Reading a nanobody interface through its substitutions

The target is a polymerase nucleotidyl transferase domain-containing protein, or possibly one domain of it. Its site spans a helix near the start of the chain, a strand near the end, and the segments beside them.

Target sequence: MSTVRVTYFDKEAVHRALQEYVHALVERHPELEEVVLFGSLVTGTPVPGSDVDLLLILRESDRPFLERIARFLPSRFPVDVDVFPYTRAEIERMTADRNWLVCSALRTGRTLFRRSA

The binder, a nanobody, starts as: ELQLVESGGGLVQAGGSLTVSCAASGDISDNFFMGWSRQAPGKERELVAEISFVGHTDYADTVKGRFTISRDNAKNTLYLQMNSLKPEDTAMYYCAADALSDIDVLEKHWGQGTQVTVSG

The predicted pose of the binder on its target:
């Protein structure tokens, strides 16, 4: 018996929404240094949860992690999206601790944006 | 089906310049990433330059400052401007693009390549 595949993406709408969102984030958040796309869109491995996963690498932040999420999440998006706004220092510590999420994102992710030096 | 066709390769003397082009059969503004890779005889294919759909560019250290990637969405064409060419830049240059597939995964599409040969 075939597995039922449900195609949820309007690919053009997702692409446009993500492009507009990243553009807006870069303009609004000078501390944002990199945007990394990871997860199922990149690896092709179906997993429960979000359709779009973004690692947001910040130079620094004086806000707790949950407050950062609220600031970075898009107000409207055509598919499920998760954002992971970590500082460079947190990324370094999480990588040293072999944090699965961060290590996976850095290993397999694709950089959509990196701020010029 | 997205198809990529490279052109503009050829023989050029060291220190010279060359632009290679990649014509796409589809709207390249829908590609999440486009880029150039190269493969010299006996070596593995290596990423040379990449551009994301928001305009971010990345370059291999060996070409940074000498090569410039750009795209013209109106012409569905990706470019690689290569300046200050060296004999070690001799390779087959491949265009690549990453687009969402029917199963909502980025799929990489490759062209067939264009040969760049740097002499002297």
């Amino acid at each position: 018996m075939s597995t039922v595949r449900v195609t949820y993406f309007d690919k053009e709408a997702v692409h446009r929404a993500l492009q507009e969102y990243v553009h807006a984030l870069v303009e609004r958040h000078p501390e944002l240094e990199e945007v990394v796309l990871f997860g199922s869109l990149v690896t092709g491995t179906p997993v429960p949860g979000s359709d779009v996963d973004l690692l947001l690498i910040l130079r620094e932040s004086d806000r707790p992690f949950l407050e950062r999420i609220a600031r970075f999440l898009p107000s409207r998006f055509p598919v499920d999206v998760d954002v992971f706004p970590y500082t460079r220092a947190e990324i370094e510590r999480m990588t040293a601790d072999r944090n699965w999420l961060v290590c996976s994102a850095l290993r397999t992710g694709r950089t959509l944006f990196r701020r010029s030096a | 089906e997205l198809q990529l066709v490279e052109s503009g390769g050829g023989l050029v003397q060291a220190g010279g310049s060359l632009t290679v082009s990649c014509a796409a059969s589809g709207d390249i503004s829908d590609n999440f990433f486009m880029g150039w890779s190269r493969q010299a005889p006996g070596k593995e294919r290596e990423l040379v330059a990449e551009i994301s759909f928001v305009g971010h560019t990345d370059y291999a250290d060996t070409v940074k400052g000498r090569f410039t990637i750009s795209r013209d969405n109106a012409k569905n064409t990706l470019y690689l401007q290569m300046n200050s060419l060296k004999p070690e830049d001799t390779a087959m240059y491949y265009c690549a693009a990453d687009a969402l597939s029917d199963i909502d995964v980025l799929e990489k599409h490759w062209g067939q390549g264009t040969q760049v040969t740097v002499s002297g």

Numbering runs sequentially along each chain and follows no antibody scheme. Every structure here is modelled, and every verdict on binding is a prediction drawn from that model, with nothing measured. Each step makes substitutions in the best binder so far, called the reference, and is compared with it.

Would changing phenylalanine 33 to alanine, glutamate 50 to isoleucine and aspartate 98 to glutamine make predicted binding better or worse? Far worse. The binder's Phe33 rests against the target's Arg110, Thr111 and Leu112, while its Glu50 and Asp98 form salt bridges with that arginine. The variant has no reliable placement, plausibly because the ring and both charges disappear together.

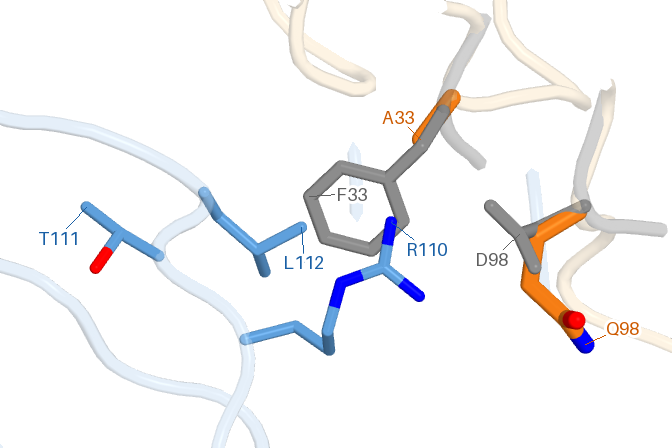
Phenylalanine 33 to alanine and aspartate 98 to glutamine are overlaid on the reference pose near target Arg110, Thr111 and Leu112, with old side chains gray, new ones orange and target residues blue. Each close-up shows one of several predicted models, with close polar atoms joined by dashes; the text goes by what most predictions agree on, which may be fewer bonds.

How do serine 52 to valine, phenylalanine 53 to threonine and leucine 100 to glutamine affect predicted affinity? It falls sharply. In the binder, Ser52 hydrogen-bonds to the backbone of target Leu112, Phe53 lies between that residue and the target helix, and Leu100 meets target Phe9 and Lys11. Valine lacks serine's hydroxyl and the other replacements are more polar, which may explain why no convincing complex emerges.

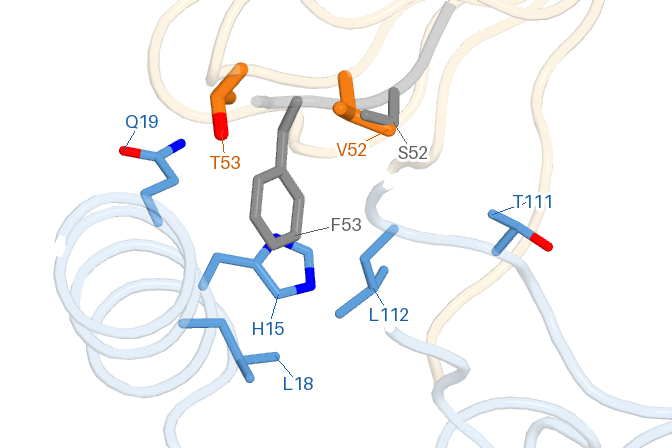
Phenylalanine 53 to threonine and serine 52 to valine appear with target His15, Leu18, Gln19 and Leu112.

Do aspartate 58 to glutamine, leucine 100 to glutamine and lysine 108 to glutamate bring a gain in computed affinity? No, a large loss. Reversing binder Lys108 should ease repulsion from target Arg110, but the binder also gives up its hydrophobic Leu100 and the charge that pairs with target Arg114. The new pose is too uncertain to apportion blame.

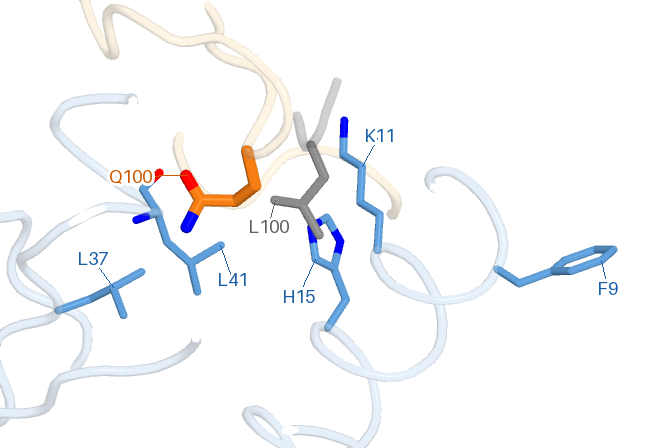
Leucine 100 to glutamine is shown among target Phe9, Lys11 and Leu41.

Up, down or flat: where does predicted binding go with phenylalanine 33 to histidine, aspartate 104 to methionine and lysine 108 to glutamine? Far down, with no dependable pose. In the reference, Asp104 touches target Phe9 and Lys108 sits near target Arg110. A smaller, more polar ring at binder position 33 may suit the target strand poorly, though that effect is not isolated.

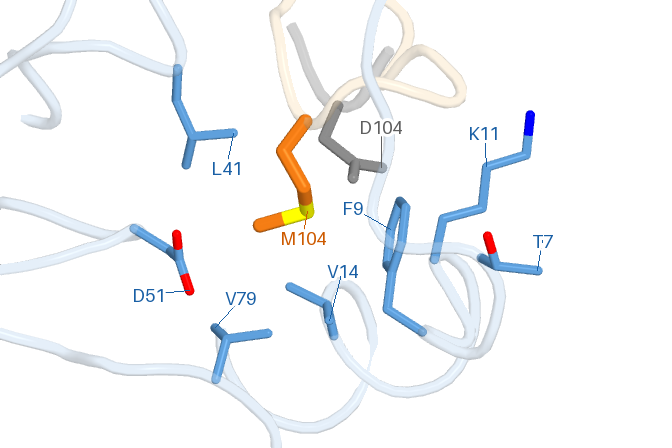
Aspartate 104 to methionine is drawn with target Phe9, Leu41 and Asp51.

Is modelled binding diminished by phenylalanine 33 to asparagine with aspartate 98 to tyrosine? Yes, greatly. Both binder positions face target Arg110, one supplying a broad ring and the other an opposite charge. Asparagine cannot match the ring and tyrosine is uncharged, perhaps leaving too little to settle the binder in place.

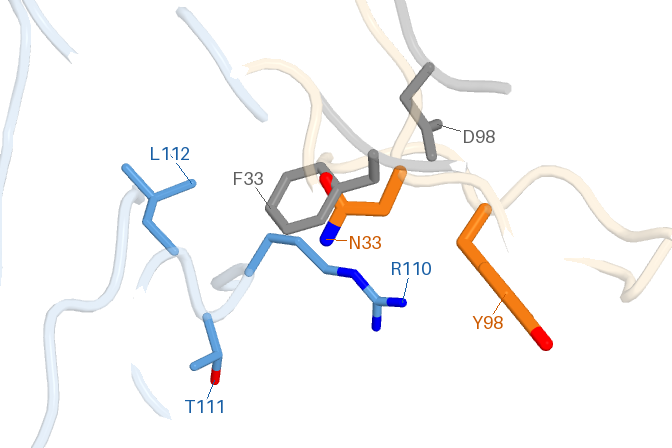
Phenylalanine 33 to asparagine and aspartate 98 to tyrosine appear with target Arg110, Thr111 and Leu112.

Would we expect better or worse binding from aspartate 98 to threonine with aspartate 104 to asparagine? Much worse, the model predicts, and the binder's position is unclear. Its Phe33 stays, but the salt bridge from its Asp98 to target Arg110 cannot. That loss is a likely cause, although the substitution beside target Phe9 may contribute.

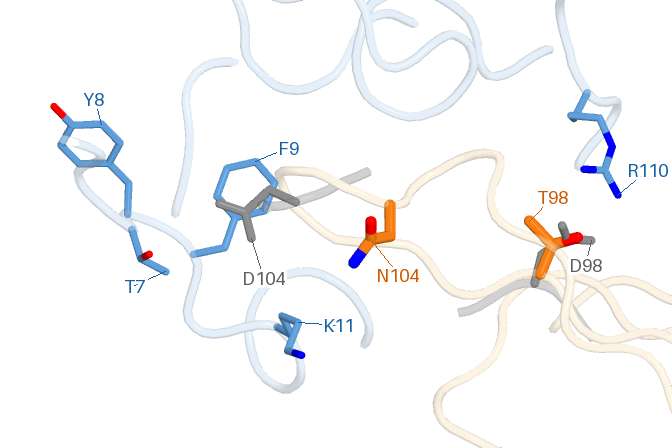
Aspartate 104 to asparagine and aspartate 98 to threonine are overlaid on the reference pose with target Phe9, Lys11 and Arg110.

What does aspartate 30 to alanine do to predicted affinity? Nothing discernible. Binder Asp30 sits near the similarly charged target Glu12, whereas Ala30 is neutral and makes a backbone hydrogen bond to target His15. These contacts look more favorable and do not explain the tie. The starting design remains the reference.

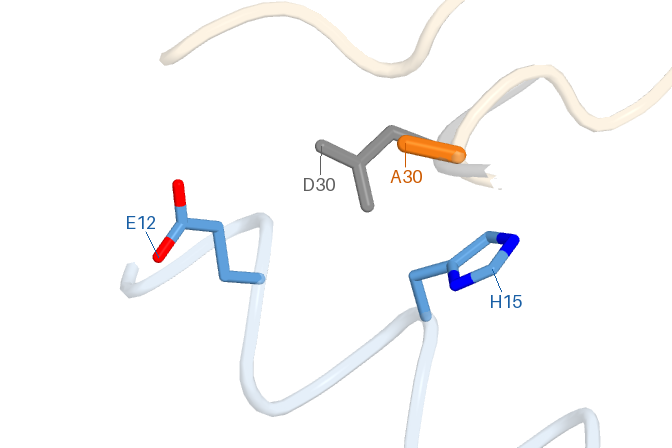
Aspartate 30 to alanine is shown beside target Glu12 and His15.

Do phenylalanine 33 to lysine, aspartate 102 to tyrosine and leucine 106 to isoleucine raise computed affinity? No, they cut it severely and leave no trustworthy pose. Lysine would bring positive charge toward target Arg110, and tyrosine cannot keep the salt bridge to target Lys11. Isoleucine branches close to the main chain, which might disturb the backbone hydrogen bond between binder position 106 and target Leu41.

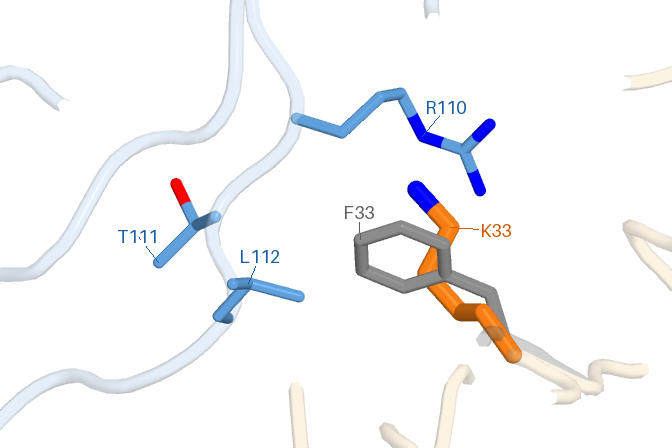
Phenylalanine 33 to lysine is overlaid on the reference pose beside target Arg110, Thr111 and Leu112.

Is predicted binding up, down or flat after phenylalanine 33 to asparagine and leucine 106 to histidine? Steeply down. Polar groups replace the hydrophobic side chains that cover the target strand and target Leu41, and the model cannot place the variant securely. Lost packing at either spot could be responsible.

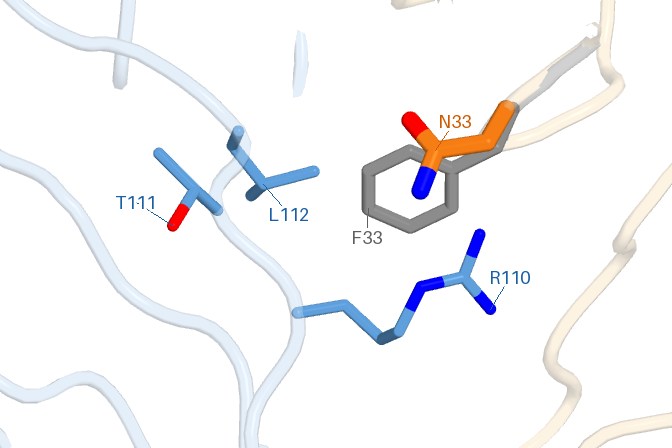
Phenylalanine 33 to asparagine is set on the reference pose with target Arg110, Thr111 and Leu112.

Does asparagine 31 to isoleucine diminish modelled binding? No, it enhances it. Binder Asn31 only grazes target His15, while Ile31 hydrogen-bonds to it through the backbone. Nearby, binder Ser29 now meets target Glu12, and binder Asp30 leaves that acid for target Lys11. Since the new bond uses the backbone, isoleucine probably helps by reshaping the loop. This variant becomes the reference.

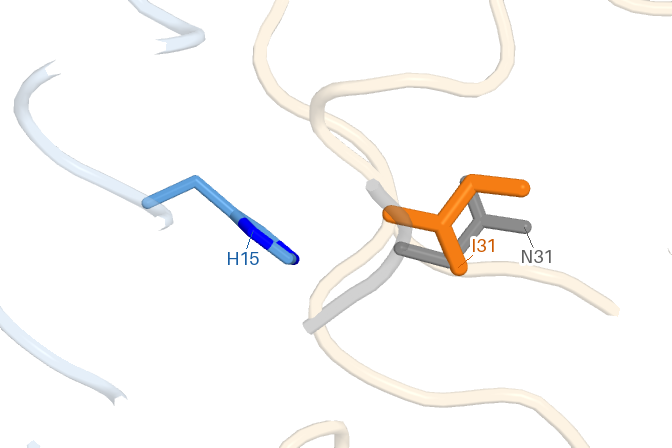
Asparagine 31 to isoleucine is shown beside target His15.

Would histidine 56 to isoleucine with valine 105 to histidine make predicted binding better or worse? Far worse, with no well-defined pose. Binder His56 lies along target Leu112, Phe113 and Arg114, and binder Val105 sits against target Gly44. Isoleucine offers the strand no polar group, and histidine may crowd the glycine, but the two effects cannot be separated.

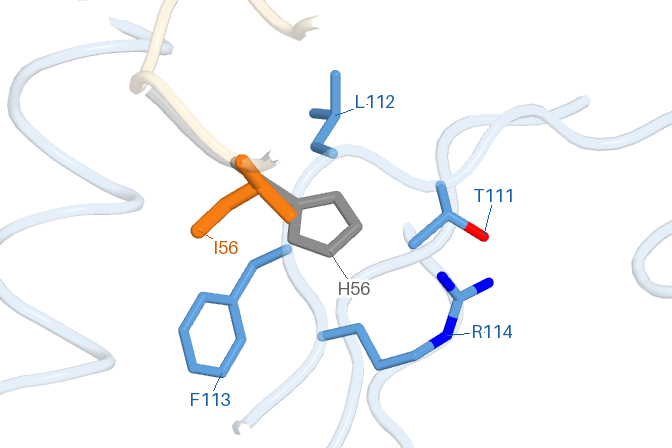
Histidine 56 to isoleucine appears with target Leu112, Phe113 and Arg114.

What happens to computed affinity with phenylalanine 53 to tyrosine and aspartate 58 to asparagine? It drops a long way. Binder Tyr53 adds hydrogen bonds to the backbone of target His15 and Gln19 but loses contact with target Leu18. Binder Asn58 merely brushes target Arg114, ending a salt bridge, and binder Val54 parts from target Val22. The new bonds apparently cannot repay those losses.

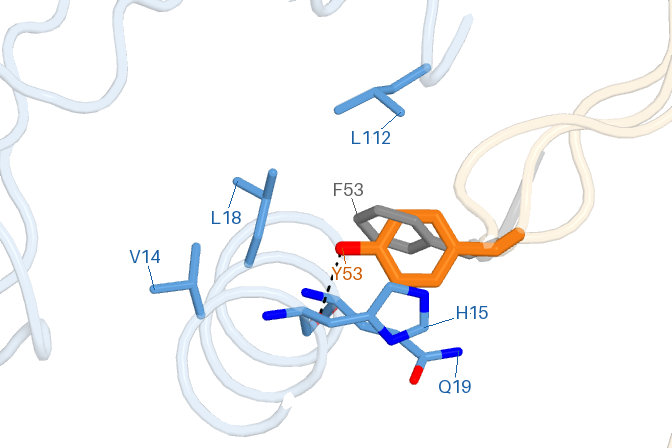
Phenylalanine 53 to tyrosine is drawn among target His15, Leu18, Gln19 and Leu112.

Do aspartate 30 to alanine and histidine 56 to threonine yield a gain in affinity? Yes, predicted affinity improves. Binder Ala30 keeps the contact with target Lys11. Where His56 simply leans on the strand, the binder's Thr56 hydrogen-bonds to the backbone of target Leu112 and Arg114. Binder Asp27 gains a salt bridge to target Lys11, binder Val54 trades target Gln19 for Phe113, and binder Leu100 reaches target Val14. Alanine alone makes no difference in the starting design, so threonine seems the likelier cause, though the background now differs. Both enter the reference.

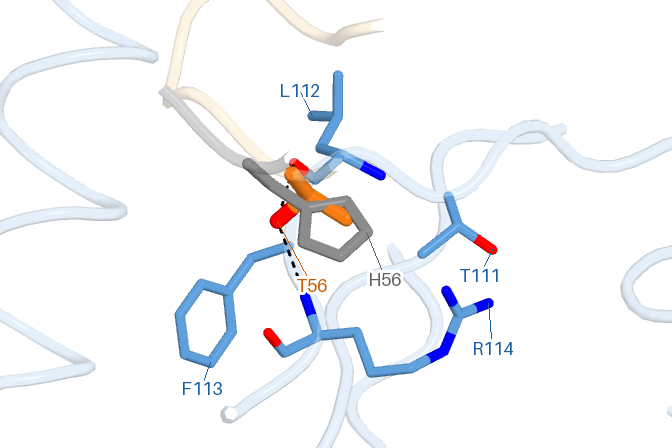
Histidine 56 to threonine is shown along target Leu112, Phe113 and Arg114.

Up, down or flat: how does predicted binding respond to phenylalanine 32 to arginine? Far down. Binder Phe32 nestles among target His15, Leu18 and Leu37. Burying a charge in that largely hydrophobic patch is probably costly, and the variant finds no convincing fit.

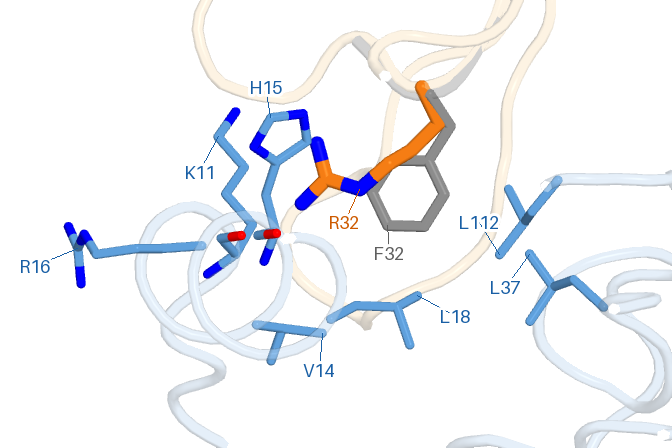
Phenylalanine 32 to arginine is overlaid on the reference pose among target His15, Leu18 and Leu37.

Is modelled binding diminished by aspartate 102 to serine? No, it is about the same. Binder Asp102 forms a salt bridge with target Lys11, which serine scarcely reaches. That bridge seems dispensable, perhaps because binder Asp27 also pairs with the lysine. The reference keeps its aspartate.

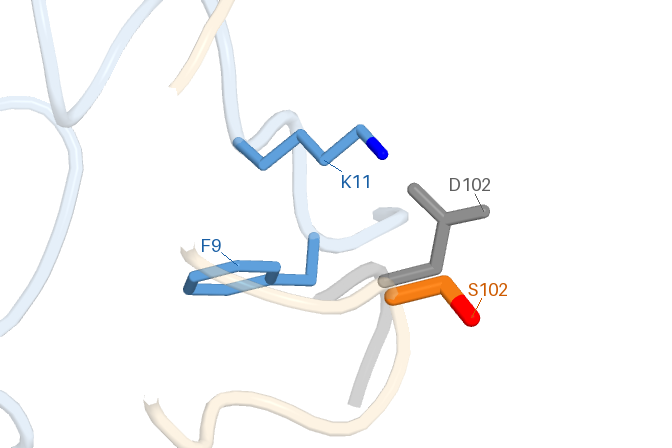
Aspartate 102 to serine appears beside target Phe9 and Lys11.

Would alanine 30 to glycine, aspartate 104 to serine and valine 105 to threonine leave predicted binding better or worse? Much worse. These binder positions lose their close contacts with target Lys11, Phe9, Asp51 and Gly44, and the pose shifts. Binder Ile31 moves its hydrogen bond from target His15 to Gln19, while binder Phe32 exchanges target His15 and Leu37 for Gln19 and Leu112. Smaller or more polar residues may let the loops slide.

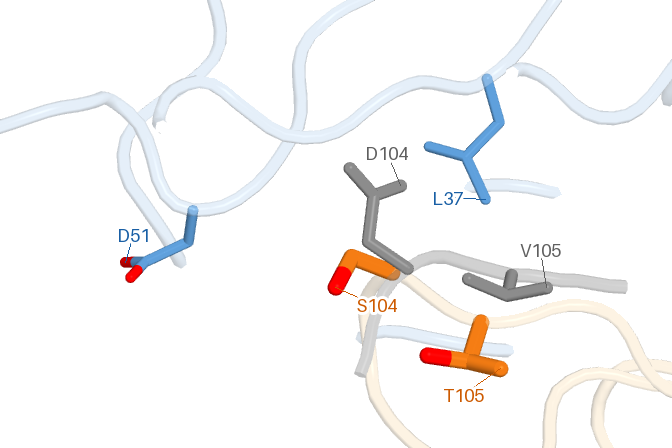
Aspartate 104 to serine and valine 105 to threonine appear near target Leu37 and Asp51, with the reference overlaid on the new pose.

How do aspartate 98 to tyrosine and leucine 106 to tryptophan affect computed affinity? It decreases greatly, and no reliable pose remains. Target Arg110 loses a charged partner, and tryptophan may be too bulky for the place where binder Leu106 fits against target Leu41.

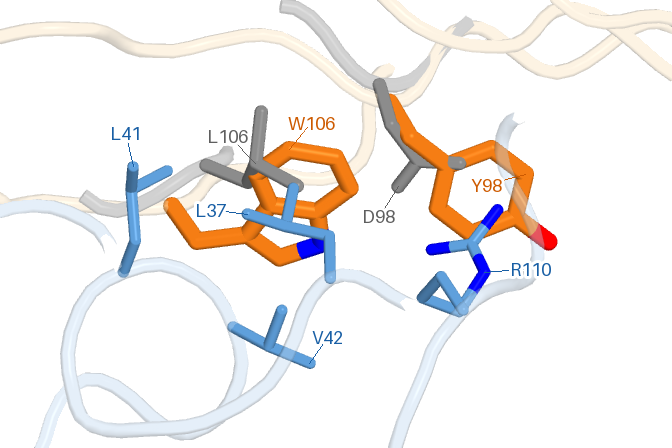
Leucine 106 to tryptophan and aspartate 98 to tyrosine are overlaid on the reference pose with target Leu41, Val42 and Arg110.

Do isoleucine 103 to glycine, aspartate 104 to leucine and lysine 108 to glutamate increase predicted affinity? Yes, they do. Binder Leu104 keeps the contacts with target Phe9 and Asp51 without setting one acid beside another. Binder Glu108 has no lasting partner, but the positive charge near target Arg110 is gone. Binder position 103 makes little contact before or after. Relief of repulsion is a reasonable explanation, and the substitutions join the reference as a group.

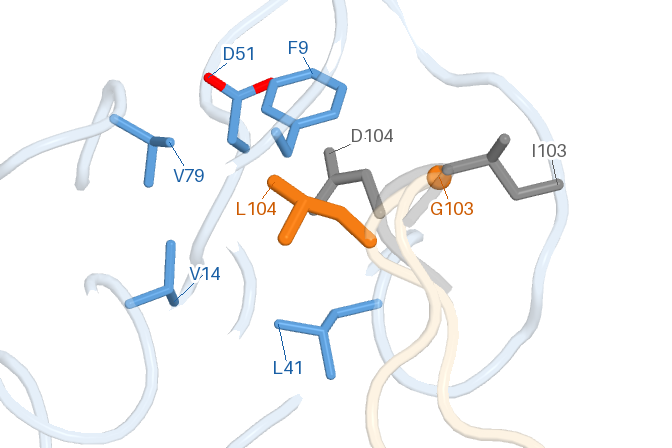
Aspartate 104 to leucine and isoleucine 103 to glycine are shown with target Phe9, Leu41 and Asp51.

Is predicted binding up, down or flat with alanine 30 to glycine and phenylalanine 32 to isoleucine? Essentially flat. Binder Gly30 gives up target Lys11, and binder Ile32 only skims the patch that the ring covers. In possible compensation, binder Phe53 gains a backbone hydrogen bond to target Gln19, though it leaves target Leu112, and binder Leu100 meets target His15. Neither substitution is kept.

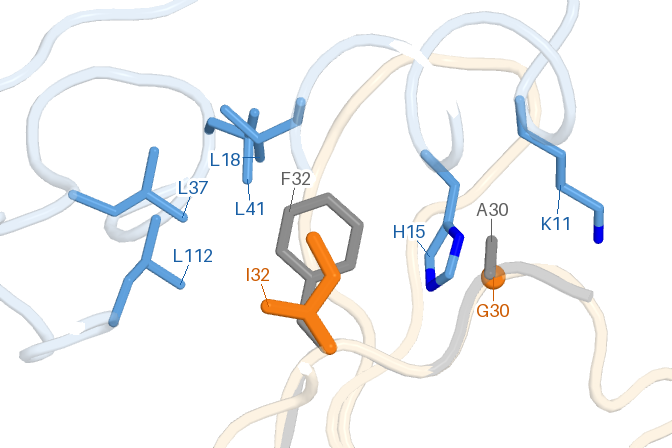
Phenylalanine 32 to isoleucine and alanine 30 to glycine appear with target Lys11, His15, Leu18 and Leu37.

The best design overall therefore carries Ala30, Ile31, Thr56, Gly103, Leu104 and Glu108. It is predicted to bind far better than the start, with a confidently modelled interface.

Its sequence is: ELQLVESGGGLVQAGGSLTVSCAASGDISAIFFMGWSRQAPGKERELVAEISFVGTTDYADTVKGRFTISRDNAKNTLYLQMNSLKPEDTAMYYCAADALSDGLVLEEHWGQGTQVTVSG

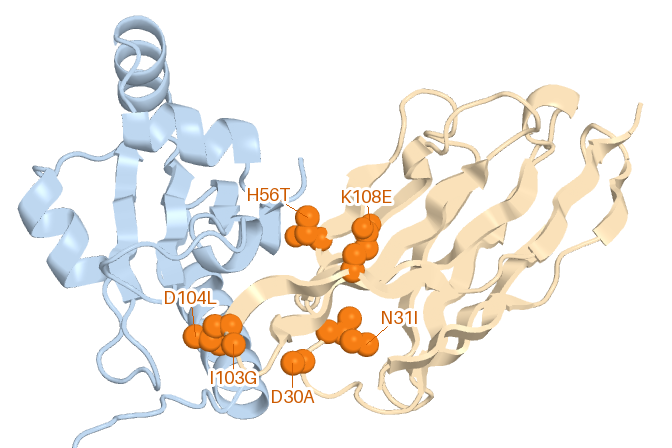
The final complex shows the target in pale blue and the binder in pale orange, with side chains that differ from the start as orange spheres.

What, then, does this target want? Along its strand, the predictions favor a binder with Phe33 and the acids Glu50 and Asp98 gathered around target Arg110, and with the small hydroxyl side chains of Ser52 and Thr56 bonding to the target backbone. Against its helix, they favor the binder's hydrophobic Phe53, Val54 and Leu100, with Ile31 in the neighboring loop. Binder position 32 appears to need a nonpolar side chain, since isoleucine is tolerated alongside Gly30 while arginine is not. The binder's Leu104, Val105 and Leu106 complete the interface on target Phe9, Gly44 and Leu41.

Many of these preferences rest on grouped substitutions, so they are firmer for patches than for single positions. The predictions argue against placing charge in the hydrophobic patch, stripping target Arg110 of its partners, trading snug nonpolar contacts for polar or oversized groups, and leaving like charges beside target Asp51 and Arg110.